A phenylalanine stands on one helix of the target, with two acidic residues just before it and an arginine a turn later, so that an aromatic ring lies amid opposite charges. A neighbouring helix adds a row of basic side chains to the site. The target is a 50S ribosomal protein L7ae-like protein from Eubacteriales, possibly a single domain of it, and the binder is an 86-residue miniprotein. All the structures and binding effects described here come from computation, and none has been measured.

Target sequence: MEQRLRHPTDRVVGVKQVLRAVRDGKATRVFLCKDADEFLYRQVESLCQEKRVPLQIMDSMKELGKLCLVGVDTAAAALLK

Starting binder sequence: QSIEEIFYKYGEFFFPYFYRIYRKLGYSKEEAIKLFEEEMERYLSKFIQYFDDFDDDDDDEDEDEEFIFAFFADRLERLEAKAAAQ

Predicted starting complex, target first:
Amino acid sequence: MEQRLRHPTDRVVGVKQVLRAVRDGKATRVFLCKDADEFLYRQVESLCQEKRVPLQIMDSMKELGKLCLVGVDTAAAALLK
Amino acid sequence: QSIEEIFYKYGEFFFPYFYRIYRKLGYSKEEAIKLFEEEMERYLSKFIQYFDDFDDDDDDEDEDEEFIFAFFADRLERLEAKAAAQ
Repeated sequence: MEQRLRHPTDRVVGVKQVLRAVRDGKATRVFLCKDADEFLYRQVESLCQEKRVPLQIMDSMKELGKLCLVGVDTAAAALLK
Repeated sequence: QSIEEIFYKYGEFFFPYFYRIYRKLGYSKEEAIKLFEEEMERYLSKFIQYFDDFDDDDDDEDEDEEFIFAFFADRLERLEAKAAAQ
């Protein structure tokens, strides 16, 4: 699962892209960081619950950014169908 | 329209509601204005960190506006609740 985060064609990065992917039914799993802004966290968590998309909680935005091979802290990422 | 422009547009819209609550909480006119300006800077800095650098398509501007509105509304609700608890 986490290995696929390395491949840009298999995933999206960032809360905006994650919410869009979940809303469009394209997300198979979402990664969400504990240290994300509280409002942003709730938006992602709530939508995943509503759309019944598996949600995995990550310890830090820094770690998620590294897993996705991007040069920035990342609050959320999603794997795509 | 840039994300910063949208953000300040909704800041202007929400200012009177935040201001009224700050005044009820005991802040002076000058303090209430300054407090809101400080909150705006914090909000913008968090919101800028939100965009991934690979999003080159701005055709979802309506989504950005809805999200920014919800962001301000959430902050306002929290402030209203805090004020009501005093």

In the starting model, the binder's third helix lies across that phenylalanine, target F39, and the charged D37, E38 and R42 around it. The binder's second helix reaches target V15, K16, D37 and L40, and the acid-rich stretch between the two helices faces target K16, R20 and R23. Each design makes one or more replacements in the best design so far and is compared with it.

The first design combines F71V and R75Q in the third helix, and it underperforms in silico. Binder F71 originally rests against target F39, while binder R75 forms a salt bridge with target D37. Valine offers less surface than an aromatic ring, and glutamine has no charge to pair with a carboxylate. Either change could matter, but the variant cannot be placed reliably on the target, so its new contacts are unknown.

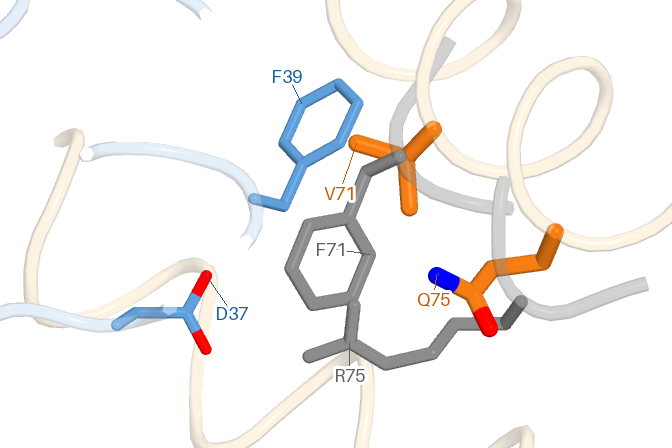
F71V and R75Q near target D37 and F39, with old side chains in gray, new ones in orange and target residues in blue. Throughout, dashed lines are the polar contacts of just the one model drawn; some don't hold up in repeat predictions, and the text doesn't count them.

D64L with F67N, in the same helix, is predicted to destabilize the complex severely. Binder D64 pairs with target K16, and binder F67 sits against a largely nonpolar patch made of target L19, F39, L40 and Q43. The replacements put a hydrocarbon where a charge was matched and a small amide where a ring was packed. No dependable binding pose emerges, and a mismatch of polarity at one or both positions is the likely cause.

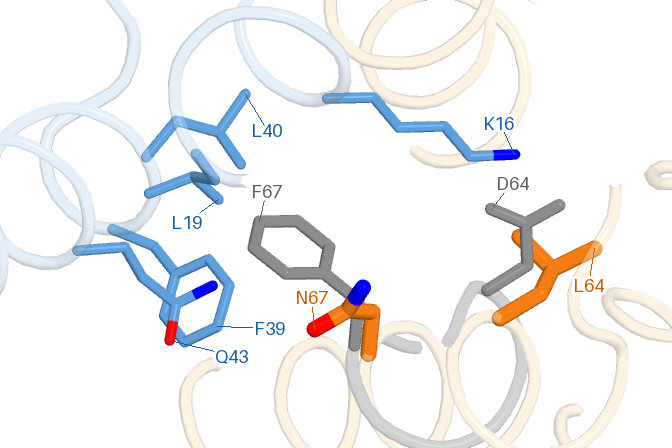
F67N and D64L with target K16, L19, F39, L40 and Q43.

Pairing Y50F in the second helix with F67Y in the third is predicted to be harmless, though no help. Binder F50 keeps the tyrosine's contacts with target V15 and L40, and adds packing and a backbone hydrogen bond with target K16. Binder Y67 stays against target L19 and Q43 but leaves F39 and L40. Elsewhere, binder F47 reaches target L40, and binder E63 takes over from D60 as the partner of target R20. Both replacements preserve a ring, and the small gains and losses may cancel.

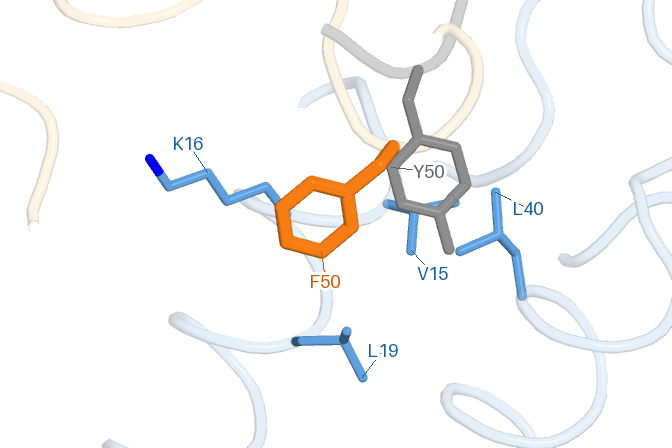
Y50F beside target V15, K16, L19 and L40.

When Y50F is joined by D53Y in the loop, the modelled interface is again about as good as before. Binder F50 makes the same contacts as in the previous design, and position 53 has no lasting contact as either aspartate or tyrosine. The salt bridge from binder K46 to target D37 disappears without an evident net cost. The hydroxyl of Y50 appears dispensable, and the starting design remains the best so far.

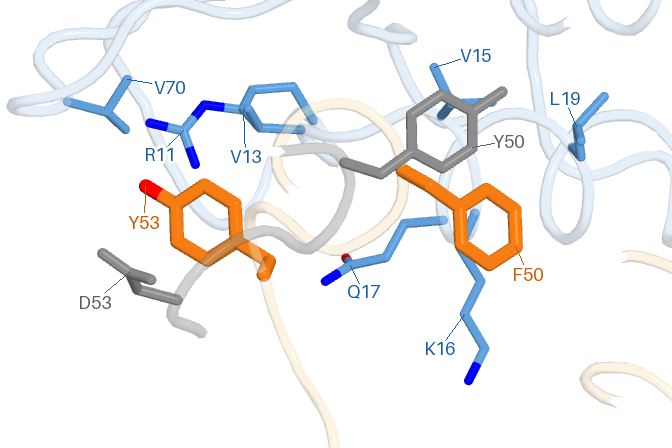
Y50F and D53Y with target R11, V13, V15, K16, Q17, L19 and V70.

D74I and R78H, further along the third helix, bring a predicted loss. Binder D74 lies against target F39 and pairs with R42, while binder R78 pairs with target E38, although it also comes near the like-charged R42. Isoleucine cannot form a salt bridge, and histidine is shorter than arginine and mostly neutral. The variant's position on the target is uncertain, but losing this complementary set of charges would plausibly explain the result.

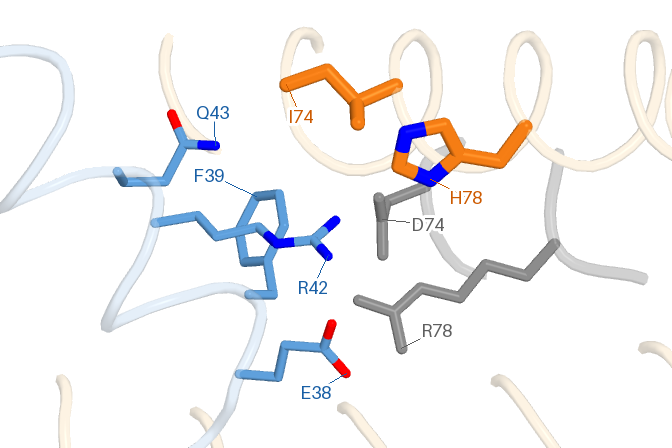
D74I and R78H with target E38, F39, R42 and Q43.

The combination of D52E, D60N and D64E underperforms in silico. In the starting design, binder D52 touches target V13 and G14, binder D60 pairs with target K16 and R20, and binder D64 also pairs with K16. The replacements are chemically mild, lengthening two acids and neutralizing another, yet the model finds no convincing pose. Reach or charge may matter near the target's basic helix, though the three effects cannot be separated.

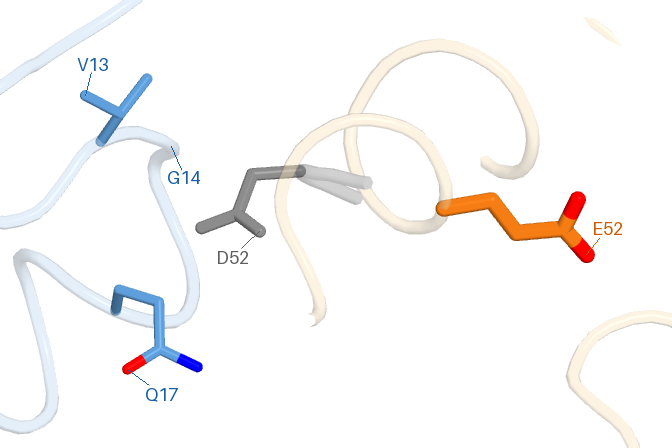
D52E near target V13, G14 and Q17, with the variant laid onto the earlier design's pose.

With Y50F, I68G and R75F, the modelled interface deteriorates. No trustworthy pose is available to show why. Since Y50F has been tolerated twice, suspicion falls on its companions. R75F removes the charge that meets target D37. Binder I68 makes no regular contact with the target, but glycine in its place could loosen the third helix, next to F67.

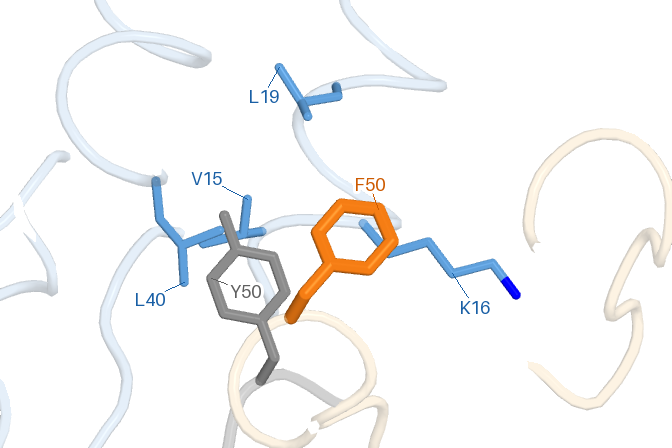
Y50F with target V15, K16, L19 and L40 nearby.

Y17E in the first helix and K46S in the second are together predicted to stabilize the complex. Binder position 17 stays clear of the target before and after. Binder S46 still touches target D37 but gives up the lysine's salt bridge, so the contacts do not account for the gain. Exposed ion pairs often contribute little, because both charges are already well solvated by water. Both replacements are carried forward in what is now the best design so far.

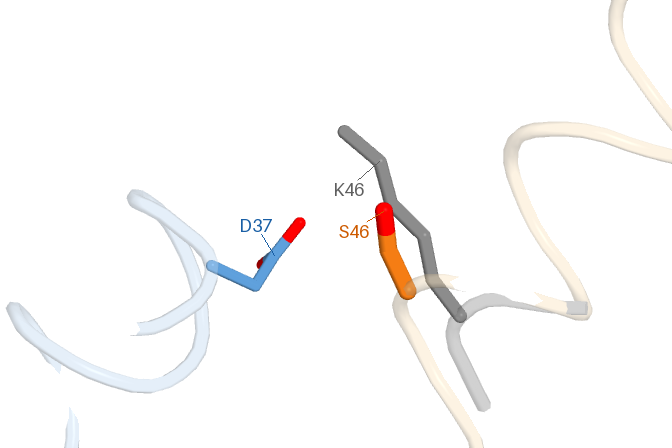
K46S beside target D37.

Q49L, made alone in the second helix, is predicted to be harmful. Binder Q49 fits against target A36, D37 and M61 and hydrogen-bonds to the backbone of D37. Leucine loses these contacts and lies against target D73 instead. New contacts from binder D53 to target Q17 and from binder D56 to target K16 do not make up the difference. With backbone groups and acids nearby, this position probably suits a side chain with some polar character.

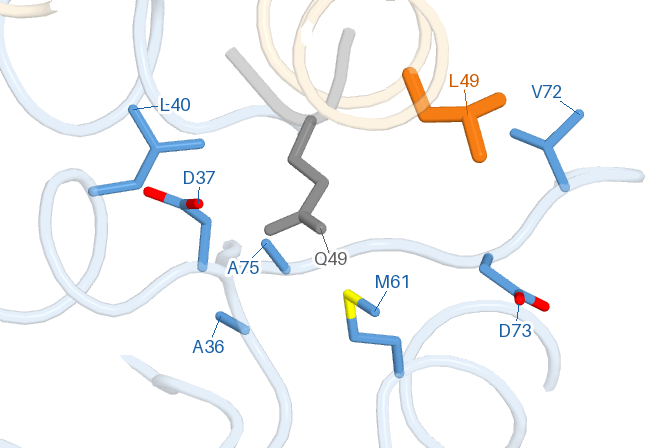
Q49L among target A36, D37, L40, M61, V72, D73 and A75.

A predicted loss also follows Y50L with A70N. In the best design so far, binder Y50 packs against target V15, K16 and L40 and makes backbone hydrogen bonds with V15 and K16. Leucine keeps the bond to V15 but packs against target L40, M61 and A75. In the third helix, binder N70 only grazes target F39, where alanine sat snugly. The binder shifts, its F47 meets target L40, and its S46 and Q49 lose contacts around target A36 and D37. A ring at 50, a small nonpolar residue at 70, or both may help hold the original alignment.

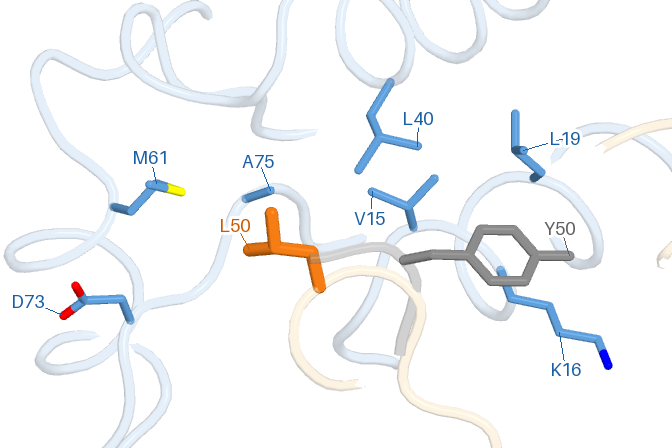
Y50L with target V15, K16, L19, L40, M61, D73 and A75.

The design carrying F71H and R78D underperforms in silico. Binder H71 still lies against target F39, though with a smaller, more polar ring. Binder D78 loses the salt bridge to target E38 and finds no steady partner, even with target R42 in the vicinity. A new backbone hydrogen bond from binder Q49 to target V15 does not compensate. The charge reversal is the more visible defect, but the histidine may share the cost.

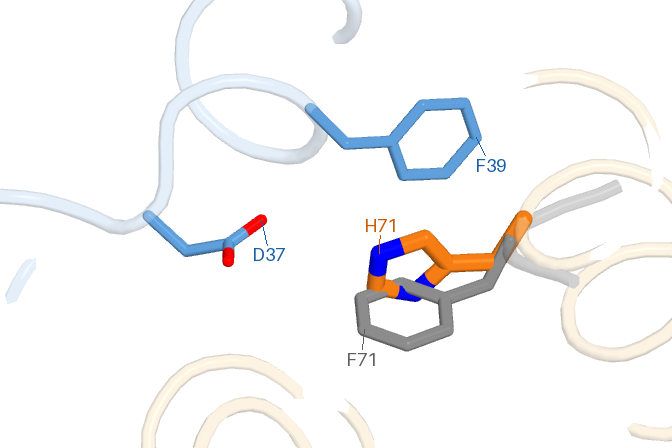
F71H near target D37 and F39.

D74L and R75N cause a large predicted loss. These adjacent binder residues ordinarily form salt bridges on either side of target F39, D74 with target R42 and R75 with target D37. Neither leucine nor asparagine carries a charge, and the model cannot settle on a pose. The result agrees with the earlier designs that neutralized either position, and it suggests that the ion pairs help seat the third helix.

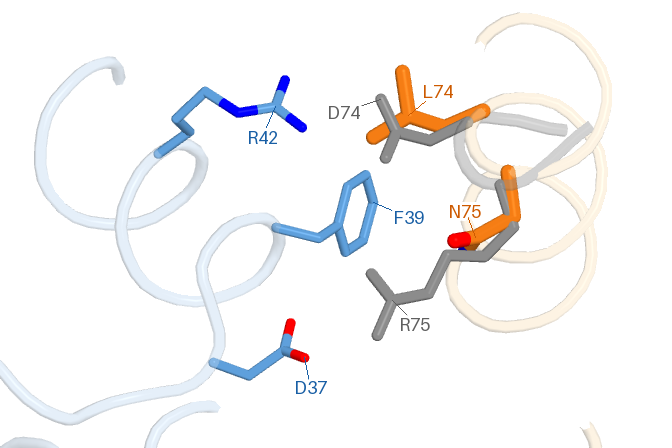
D74L and R75N with target D37, F39 and R42, the variant being laid onto the earlier design's pose.

R75K on its own is predicted to be helpful. Binder K75 makes the same salt bridge with target D37 that arginine did. The gain belongs to this replacement, although the contacts do not reveal its source. Lysine's compact charged tip may simply fit the space better. It is retained in the best design so far.

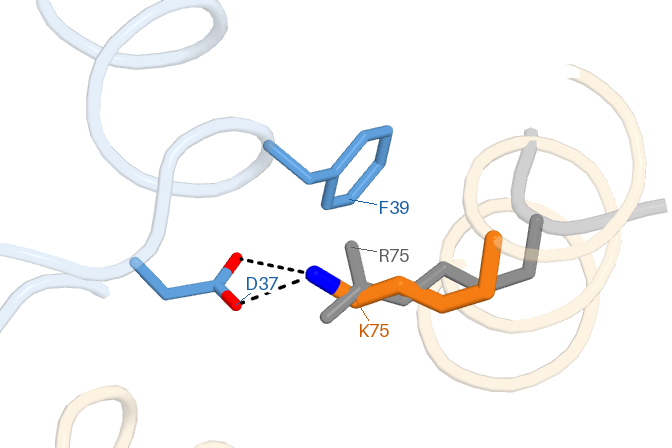
R75K with target D37 and F39.

Under Y50V, F51Y and K75A, the modelled interface deteriorates sharply. Binder V50 merely brushes target V15, without the tyrosine's packing or backbone hydrogen bonds, and binder A75 has no hold on target D37. The pose moves, and binder S46 also leaves D37. Binder Y51 still rests on target K16 as the phenylalanine did, so the lost ring at 50 and the lost charge at 75 are the likelier causes.

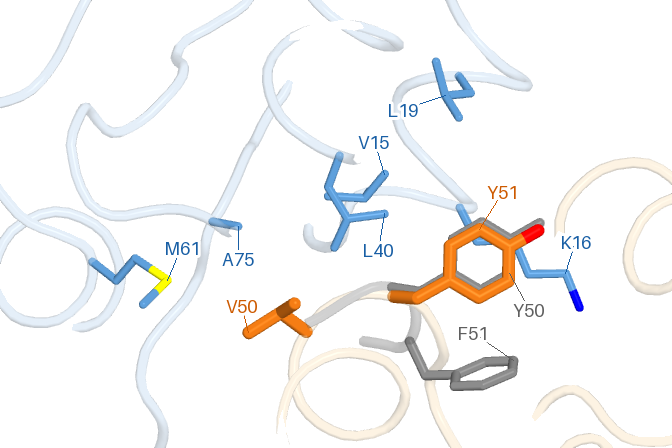
Y50V and F51Y with target V15, K16, L19, L40, M61 and A75.

Q49H with D52Q outperforms the best design so far in silico. Binder H49 gives up the glutamine's contacts with target A36, D37 and L40, including the hydrogen bond to D37. It stays against target M61 and A75, reaches D73, and makes a backbone hydrogen bond with V15. In the loop, binder Q52 trades packing on target V13 for light contact with G14, V70 and V72. Histidine offers a flat packing surface while remaining polar, which may suit position 49, but the credit cannot be divided. Both replacements are kept.

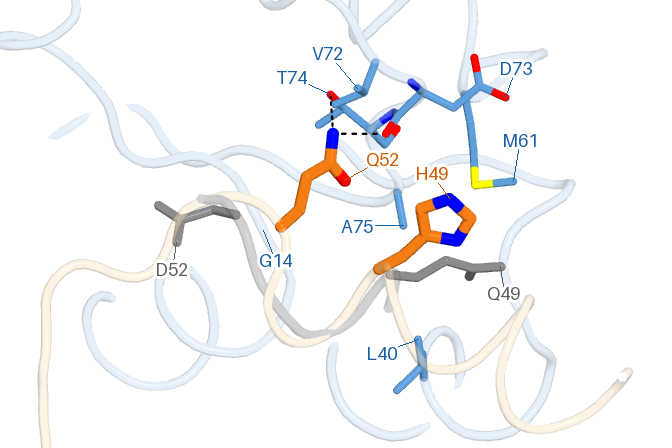
Q49H and D52Q with target G14, L40, M61, V72, D73, T74 and A75.

K9R, F51Y and D53G together yield a predicted gain. Binder position 9, in the first helix, is away from the target in both forms. Binder Y51 leaves target K16, binder F54 packs there instead, and binder Y50 loses touch with target L40. Binder G53 makes a backbone hydrogen bond to target Q17, where the aspartate had no steady contact. Glycine's flexibility may let the loop lie closer to the target, though no design tests it alone. All three replacements are carried forward.

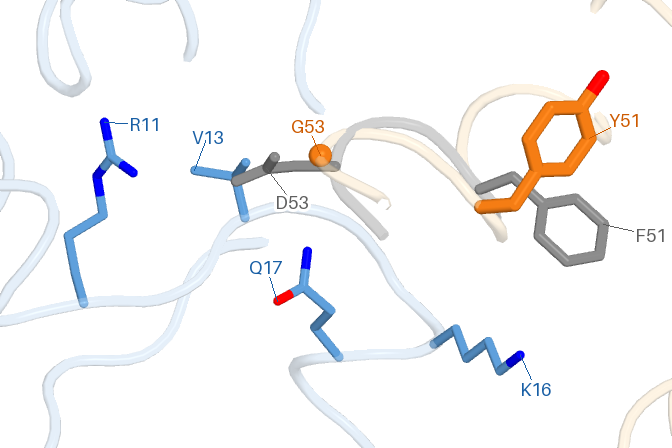
D53G and F51Y near target R11, V13, K16 and Q17.

S46L with R78K is predicted to destabilize the complex greatly. Binder L46 still touches target D37 and now reaches L40. Binder K78 loses the arginine's packing and salt bridge with target E38, yet remains near the positive R42, leaving a repulsion with nothing to offset it. The loop also rearranges: binder Q52 leaves target T74, and binder Y51 displaces F54 at target K16. Either the shorter reach of lysine or the bulk of leucine could be responsible, and neither is kept.

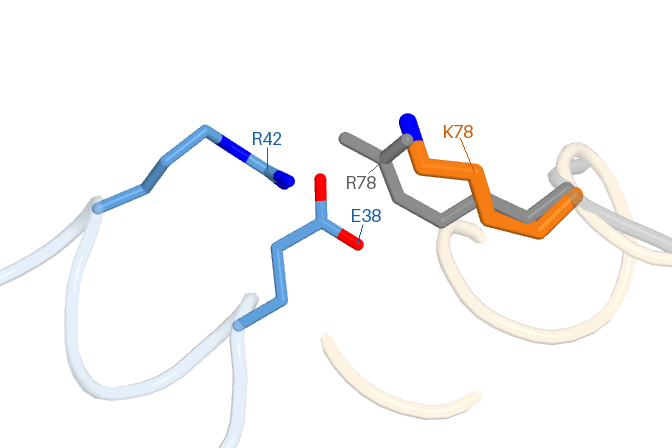
R78K between target E38 and R42.

The best design overall is therefore the one completed by K9R, F51Y and D53G, which also carries Y17E, K46S, Q49H, D52Q and R75K. It far outperforms the starting design in silico, and its interface is modelled with confidence.

Final binder sequence: QSIEEIFYRYGEFFFPEFYRIYRKLGYSKEEAIKLFEEEMERYLSSFIHYYQGFDDDDDDEDEDEEFIFAFFADKLERLEAKAAAQ

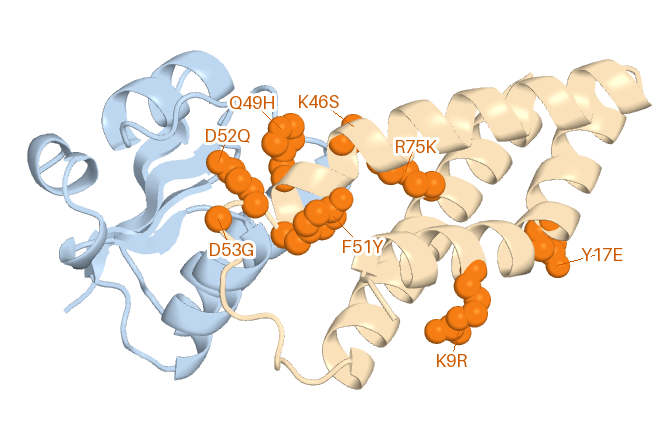
The final complex, with the target in pale blue, the binder in pale orange and the side chains that differ from the start as orange spheres.

The predictions favor a binder that covers target F39 with nonpolar side chains and matches the charges around it. Binder F67 fills the patch of target L19, F39, L40 and Q43, where tyrosine also appears tolerable, and a small A70 and an aromatic F71 complete the cover. Around them, the favored residues are aspartate at 74 for target R42, lysine in preference to arginine at 75 for target D37, and arginine at 78 for target E38. Binder E63 and D64 supply acids for target R23 and K16.

On the other side of the site, the models favor tyrosine or phenylalanine at binder position 50 against target V15 and K16, a polar side chain such as histidine at 49, and a small serine at 46. In the loop, binder Q52 hydrogen-bonds to target T74, G53 offers its backbone to target Q17, and F54 packs on target K16. The predictions argue against leucine at 49, an aliphatic residue at 50, a small polar residue at 67, and removing the charge at 64, 74, 75 or 78. Of these, only leucine at 49 was tested alone, so the others remain inferences from combined replacements.